The target was an HTH luxR-type domain-containing protein from Sphingobacterium.

Target sequence: MPTLTKFEKLLIKKLSEGKSQREVSEELYKEGIKPNSLSSIEKYISDLRAKFGAKNMFHLGVMIGKLKV

Starting minibinder sequence: SKLEKRIEGRFFVMGFRLYRIANKLLKRAGASGAAIKLLDDFMDEISDVFMDIFNKVLALLDKAEGKSSSKKKEEEEEEEEEE

Modelled complex:
Amino acid sequence: MPTLTKFEKLLIKKLSEGKSQREVSEELYKEGIKPNSLSSIEKYISDLRAKFGAKNMFHLGVMIGKLKV
Amino acid sequence: SKLEKRIEGRFFVMGFRLYRIANKLLKRAGASGAAIKLLDDFMDEISDVFMDIFNKVLALLDKAEGKSSSKKKEEEEEEEEEE
């Protein structure tokens, strides 16, 4: 099982609420949490997909859904 | 596709919620660990089929936007050669 950092868990939480990557970026900015640029968020999410071997965002959601997070 | 990018978070939550709901329902019904494993495998197997079908729908919608009407342009459609 891949290990999730605190930041990765935060991203996953916001995505599980149905937020787009742009919405996540905006919320992190308002919360003062860095990194928060859209390009940074896109990169972290791409890295998450690679870490889990997810074929797409739907598949990543399924794989994360299997975890006890 | 531009639509896919805009709703990418929605795809995540669809997979996440669908899996969790199905898992919870099976557990409430007393499903064995073997039955849960079958759900897990099934969800992995359909993930690329789901996205393949959805991407084809998005591609058709993008084509329809680009050909259907270009006179009332809010600069959102991507014919992009001439604005």

All structures and outcomes described here were computed, and none has been tested by experiment.

With R20E and M43Y, predicted binding came out far weaker than for the starting design, which remained the baseline. M43, in the binder's second helix, had rested against the target's F58 and V62, whereas tyrosine kept only V62. In the first helix, R20 had grazed target G65 and V69, and glutamate made no lasting contact. Either edit could have caused the loss.

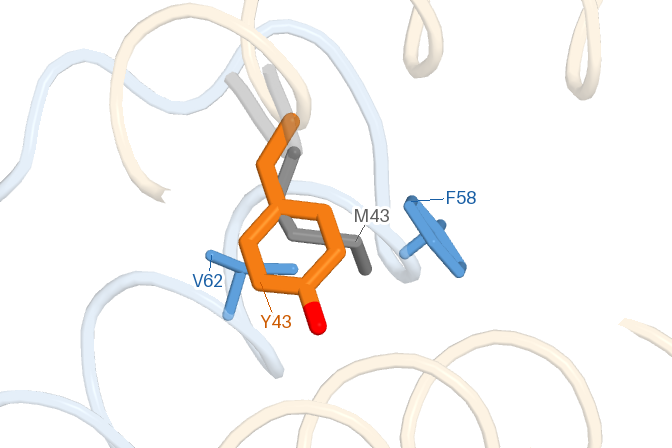
M43Y beside target F58 and V62, with the old side chain in gray, the new one in orange and target residues in blue. In every panel, a dashed line is a polar contact in that particular model; only those that persist from model to model count as bonds in the text.

The variant carrying F50M and E83Q gained predicted affinity and became the baseline. Methionine at position 50, in the second helix, met target F58 as phenylalanine had. Around it, binder I46 came into contact with that ring while S47 and M51 withdrew from it. Position 83, at the binder's tail, had no stable contact in either form, so repacking around a more flexible side chain was the likelier cause, although the edits were not separated.

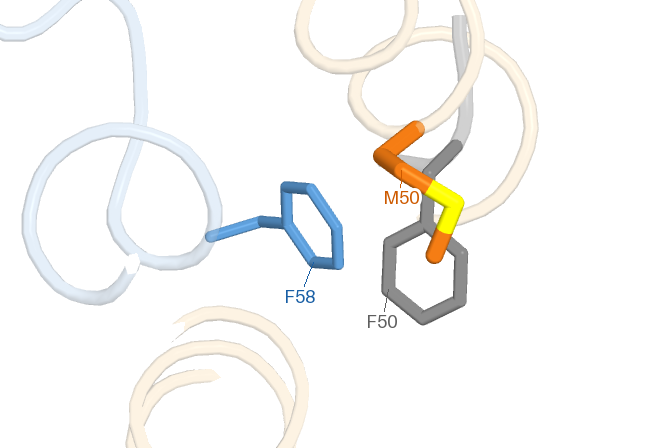
Binder edit F50M beside target F58.

In this binder, K5R, G15P and R17S together sharply reduced predicted binding, and no reliable bound arrangement emerged. All lay in the first helix, where K5 had brushed target Q21 and E42, G15 had sat close to target F58, G61 and V62, and R17 had hydrogen-bonded to the backbone of target S16. Proline lacks the amide hydrogen that a helix needs, so it plausibly distorted this binding surface.

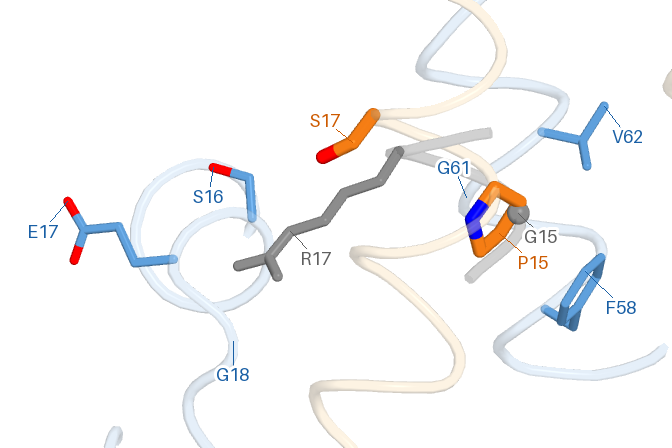
G15P and R17S with target S16, E17, G18, F58, G61 and V62.

With Y19R, M43L and S47A, computed binding was about equal to that of the baseline, which was retained. Arginine preserved the first-helix tyrosine's contacts with target V62, G65 and K66, but brought a positive charge near that lysine. In the second helix, leucine at 43 lost target F58, while alanine at 47 gained it and kept the backbone hydrogen bond to target N56. Gains and losses may have cancelled.

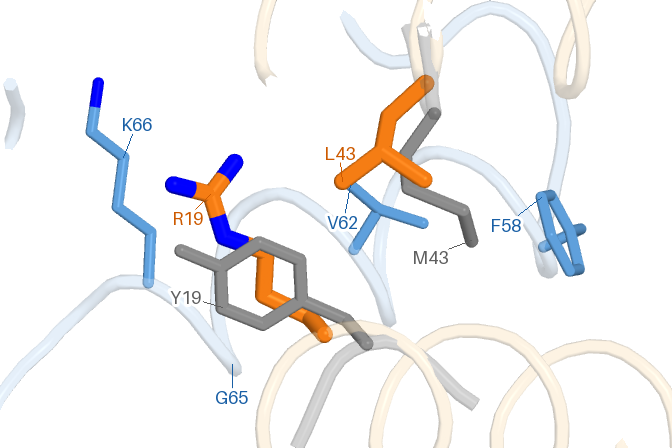
Y19R and M43L with target F58, V62, G65 and K66.

The R10A and M51E variant gained affinity in the prediction, and both edits were carried forward. Binder R10 had only skimmed target G18, and alanine made no stable contact. In the second helix, M51 had leaned on target K55, whereas glutamate lay in light contact with K55 and N56. An acid may suit the neighborhood of a lysine, but no new salt bridge appeared, and the contacts did not clearly explain the gain.

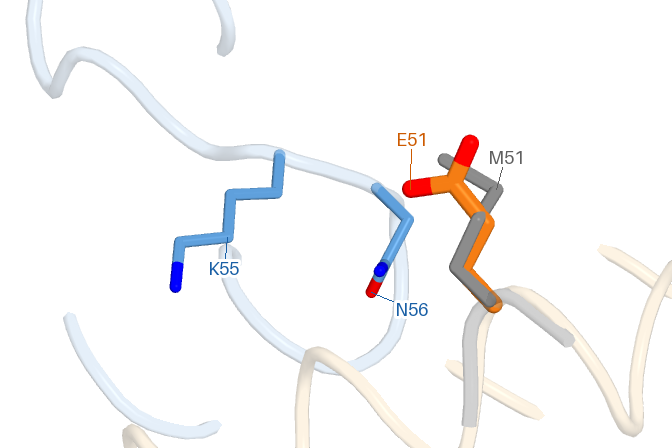
M51E near target K55 and N56.

Introducing K5R, D44V and L58F reduced modelled binding. D44, in the binder's second helix, had formed a hydrogen bond to target H59 and a salt bridge to target K66, neither of which valine could supply. The new R5 paired with target E42, and binder position 58 stayed out of contact. The added ion pair apparently did not compensate for the polar interactions removed.

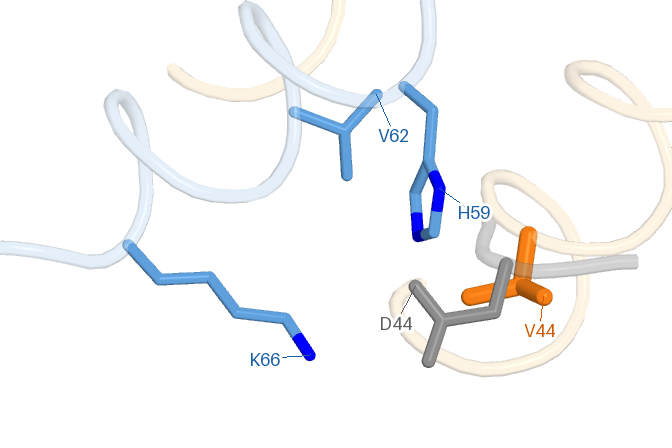
D44V with target H59, V62 and K66.

With V13M and M14L, binding was predicted to be weaker than for the baseline. Both positions lay in the first helix. Methionine at 13 reached beyond valine's partner, target S16, to E17 and G18, while leucine at 14 still met target F58. The contacts gave no clear reason for the decline, but they showed that touching more of the target need not improve a design.

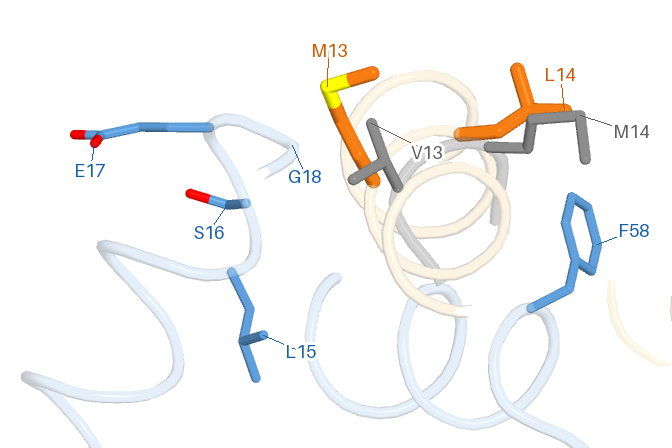
V13M and M14L with target L15, S16, E17, G18 and F58.

The variant combining E8R, Y19N and D44N lost much of its predicted affinity. Binder position 8 stayed against target M57 despite its reversed charge. Asparagine at 19 hydrogen-bonded to the backbone of target V62 but fell short of G65 and K66, and asparagine at 44 gave up the bonds to target H59 and K66. New salt bridges, from binder K5 to target E42 and binder D40 to target K66, did not rescue the design.

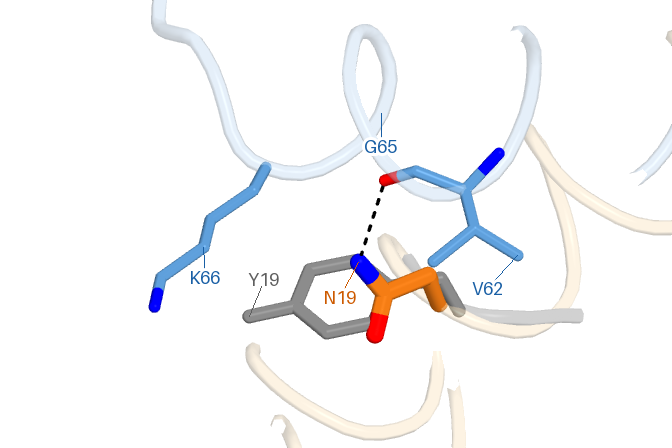
Y19N beside target V62, G65 and K66.

In the next step, F16N and S47L reduced predicted binding. F16, in the binder's first helix, had spanned target S16, G61, I64 and G65, while asparagine reached only G61, hydrogen-bonding to its backbone. Glycines leave an exposed patch on a helix that a broad ring can cover, which probably favored phenylalanine. Leucine at 47 gained target F58 but lost the backbone hydrogen bond to target N56, so it may also have contributed.

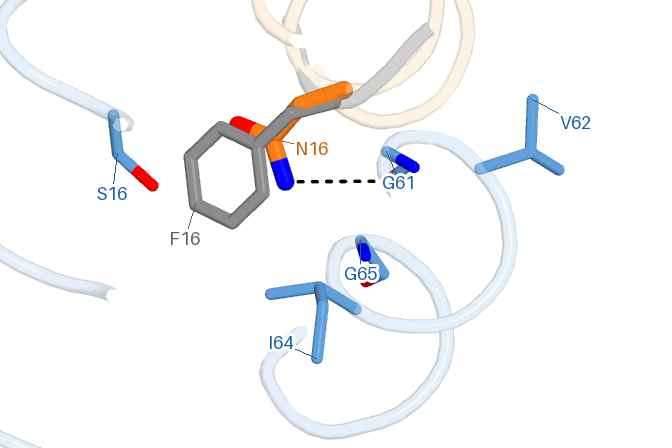
F16N with target S16, G61, V62, I64 and G65.

With M14W, F16T and M43V, modelled binding came out far below the baseline. Tryptophan maintained contact with target F58, but the shorter valine at 43 no longer reached that ring. Threonine at 16 retained target G61 and I64 and lost S16 and G65, while binder Y19 lost its packing against G65 and binder R20 its hydrogen bond there. Poorer coverage of both target F58 and G65 could account for the size of the drop.

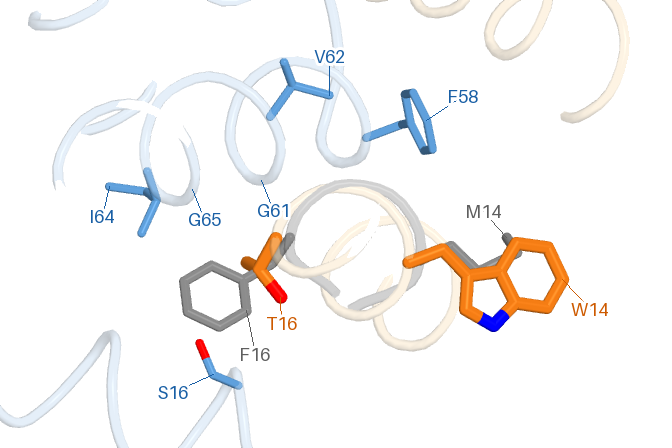
F16T and M14W with target S16, F58, G61, V62, I64 and G65.

The R6H, F12P and M50R variant suffered a large loss of predicted affinity and could not be placed reliably on the target. Binder F12 had nestled among target I12, L15, S16, M57, L60 and G61, so proline removed a central hydrophobic side chain and probably disturbed the first helix too. Arginine at 50 put a charge where methionine had met target F58, a second plausible penalty. Binder R6 had only grazed target S20.

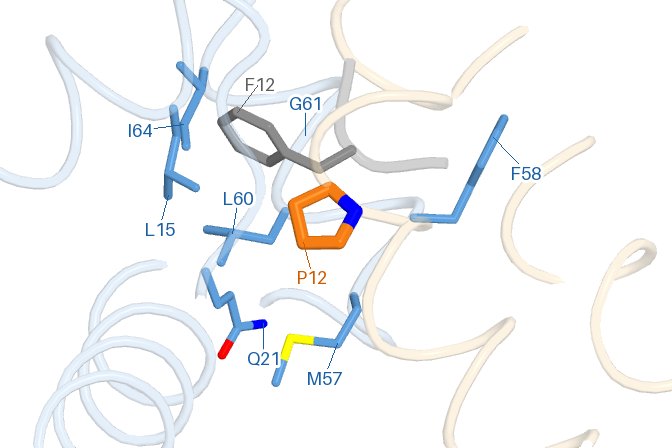
F12P with target L15, Q21, M57, F58, L60, G61 and I64.

Together, V13M, M43L and D44E lowered computed binding. Methionine at 13 touched target G18 in place of S16, and leucine at 43 again lost target F58. Glutamate at 44 preserved the hydrogen bond to target H59 but switched its salt bridge from target K66 to K55, and binder D40 also left K66. The longer acid thus found partners, though its own effect could not be read from this step alone.

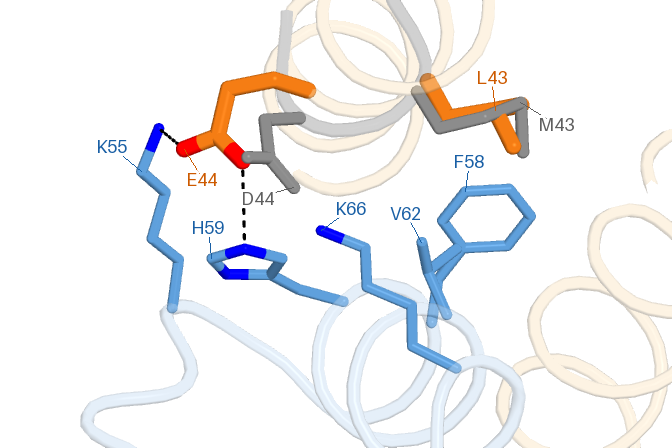
D44E and M43L with target K55, F58, H59, V62 and K66.

With Y19L and R20M, predicted binding came out weaker than for the baseline. Leucine touched the same target residues as tyrosine: V62, G65 and K66. In this baseline, binder R20 hydrogen-bonded to the backbone of target G65 and L67, near the end of a helix, where free carbonyl groups suit arginine. A methionine side chain cannot donate such bonds, which offered the most visible explanation, although losing the aromatic ring may also have mattered.

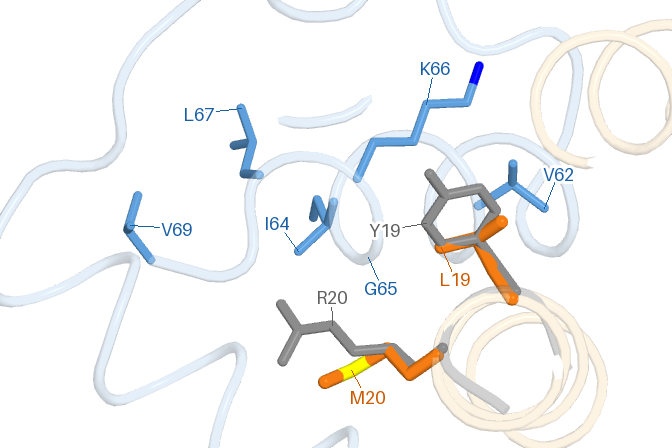
Y19L and R20M with target V62, I64, G65, K66, L67 and V69.

The variant with just V13M and M43L lost a great deal of modelled affinity. Methionine at 13 spread across target S16, E17 and G18, and leucine at 43 held target V62 without F58. The same pair had done less harm on the same baseline when accompanied by D44E, suggesting that glutamate had softened the earlier loss.

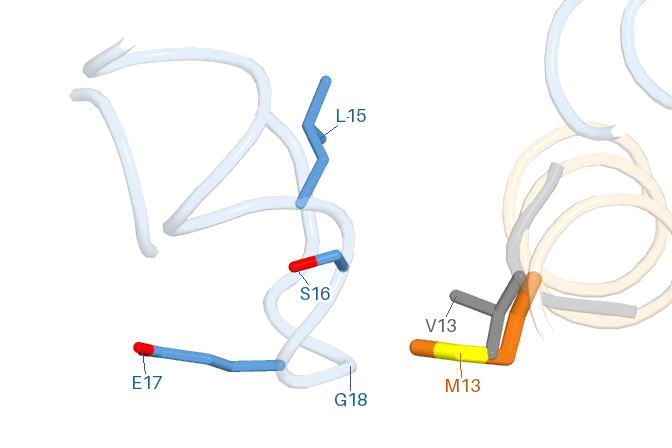
V13M beside target L15, S16, E17 and G18.

In the binder's first helix, M14Q and F16T reduced predicted binding. Polar glutamine scarcely reached target F58, against which methionine had lain. Threonine hydrogen-bonded to the backbone of target G61 but left target S16, I64 and G65 without the ring's contact, and binder R17 and R20 lost their bonds to target S16 and G65, respectively. As with asparagine at 16, new hydrogen bonding seemed a poor exchange for broad nonpolar contact.

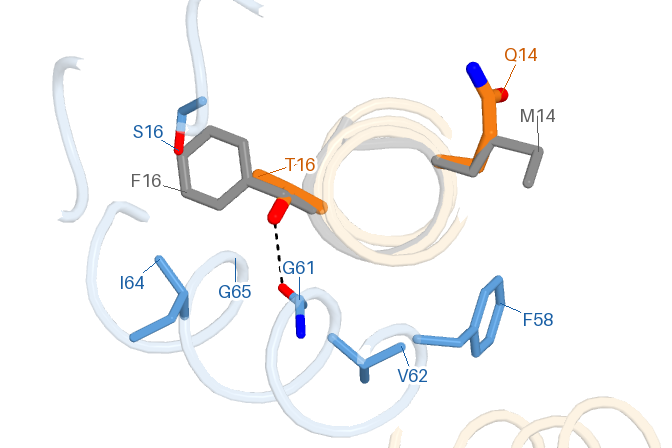
F16T and M14Q with target S16, F58, G61, V62, I64 and G65.

With G9M, F16Y and I46L, predicted binding came out stronger, and this design became the baseline. G9, in the binder's first helix, had made no stable contact, whereas methionine reached target L15, Q21, I45 and M57. Tyrosine at 16 kept the partners of phenylalanine, and leucine at 46 stayed against target F58. Filling a largely hydrophobic site from position 9 was the most evident change, though no variant isolated it.

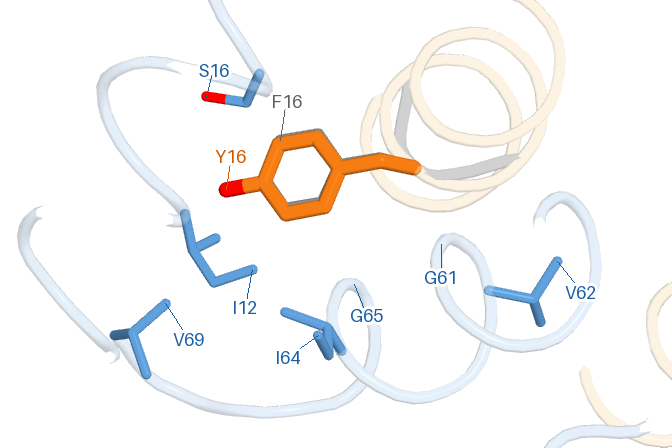
F16Y with target I12, S16, G61, V62, I64, G65 and V69.

The Y16N and Y19F variant lost computed affinity. Phenylalanine at 19 preserved the contacts with target V62, G65 and K66, but asparagine at 16 once more retreated to target G61 alone. Nearby, binder M9 lost target I45, and binder F12 exchanged target I12 for I64. The result agreed with a preference for a large ring at 16, without excluding a role for the hydroxyl at 19.

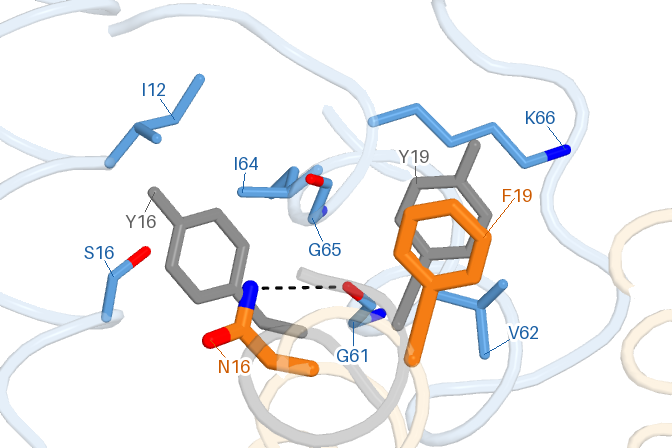
Y16N and Y19F with target I12, S16, G61, V62, I64, G65 and K66.

In the binder's second helix, D40T and M43L reduced modelled binding. Threonine still touched target K66 but lacked the negative charge that complemented it. Leucine, as before, kept target V62 and lost F58, suggesting that the longer, unbranched methionine was better shaped to bridge them.

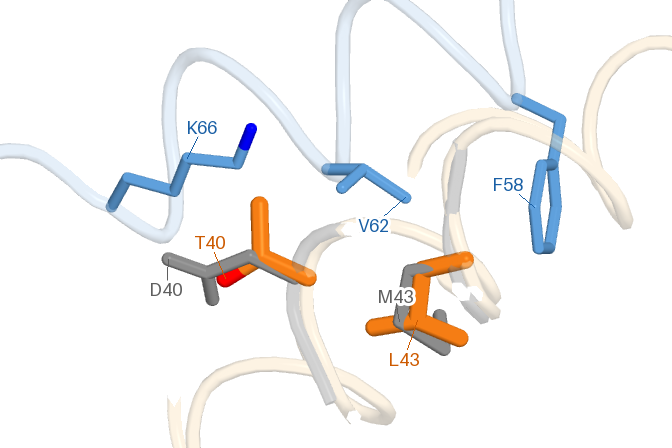
M43L and D40T with target F58, V62 and K66.

With Y19L and L46Y, predicted binding came out far weaker than for the baseline. Position 19 still met target V62, G65 and K66, and position 46 still met target F58, so the contacts did not explain the loss. Leucine may have covered its patch less fully, or tyrosine may have crowded the side chains around F58.

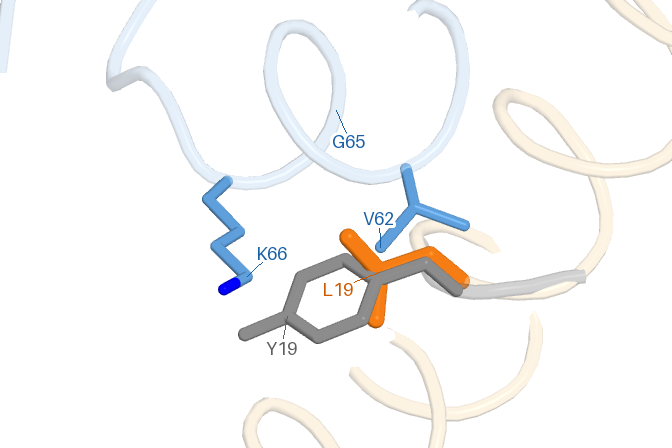
Y19L beside target V62, G65 and K66.

The best design overall carried G9M, R10A, F16Y, I46L, F50M, M51E and E83Q. It was predicted to bind far better than the starting design, and its interface was modelled with confidence.

Final sequence: SKLEKRIEMAFFVMGYRLYRIANKLLKRAGASGAAIKLLDDFMDELSDVMEDIFNKVLALLDKAEGKSSSKKKEEEEEEEEEQ

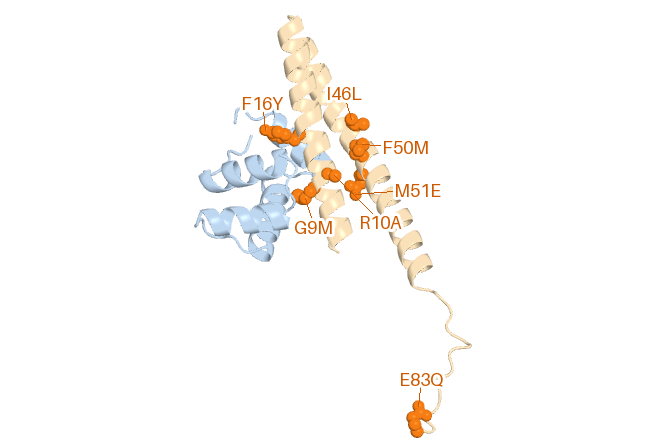
The final complex, with the target in pale blue, the binder in pale orange and side chains that differ from the start as orange spheres.

The predictions favored a binder whose first helix laid large side chains across the target: methionine at 9 toward target L15, I45 and M57, phenylalanine at 12 against the adjoining hydrophobic surface, and an aromatic ring at 16 over target G61 and G65. Tyrosine at 19 continued this cover to target V62 and K66, although arginine was tolerated in one combination. Arginines at 17 and 20 supplied hydrogen bonds to the target backbone.

Around target F58, the favored arrangement combined binder F11 with aliphatic side chains, namely methionines at 14, 43 and 50 and leucine or isoleucine at 46. Replacing binder M43 was tolerated only in a variant where alanine at 47 also touched that ring. Along the second helix, the predictions favored acids at 40, 44, 48 and 51, facing target K66, H59, K55 and N56.

The changes to avoid, judged from edits made in groups, were proline in the first helix, small polar residues at 16, leucine or asparagine at 19, methionine at 13, and loss of the arginine at 20 or the negative charge at 44.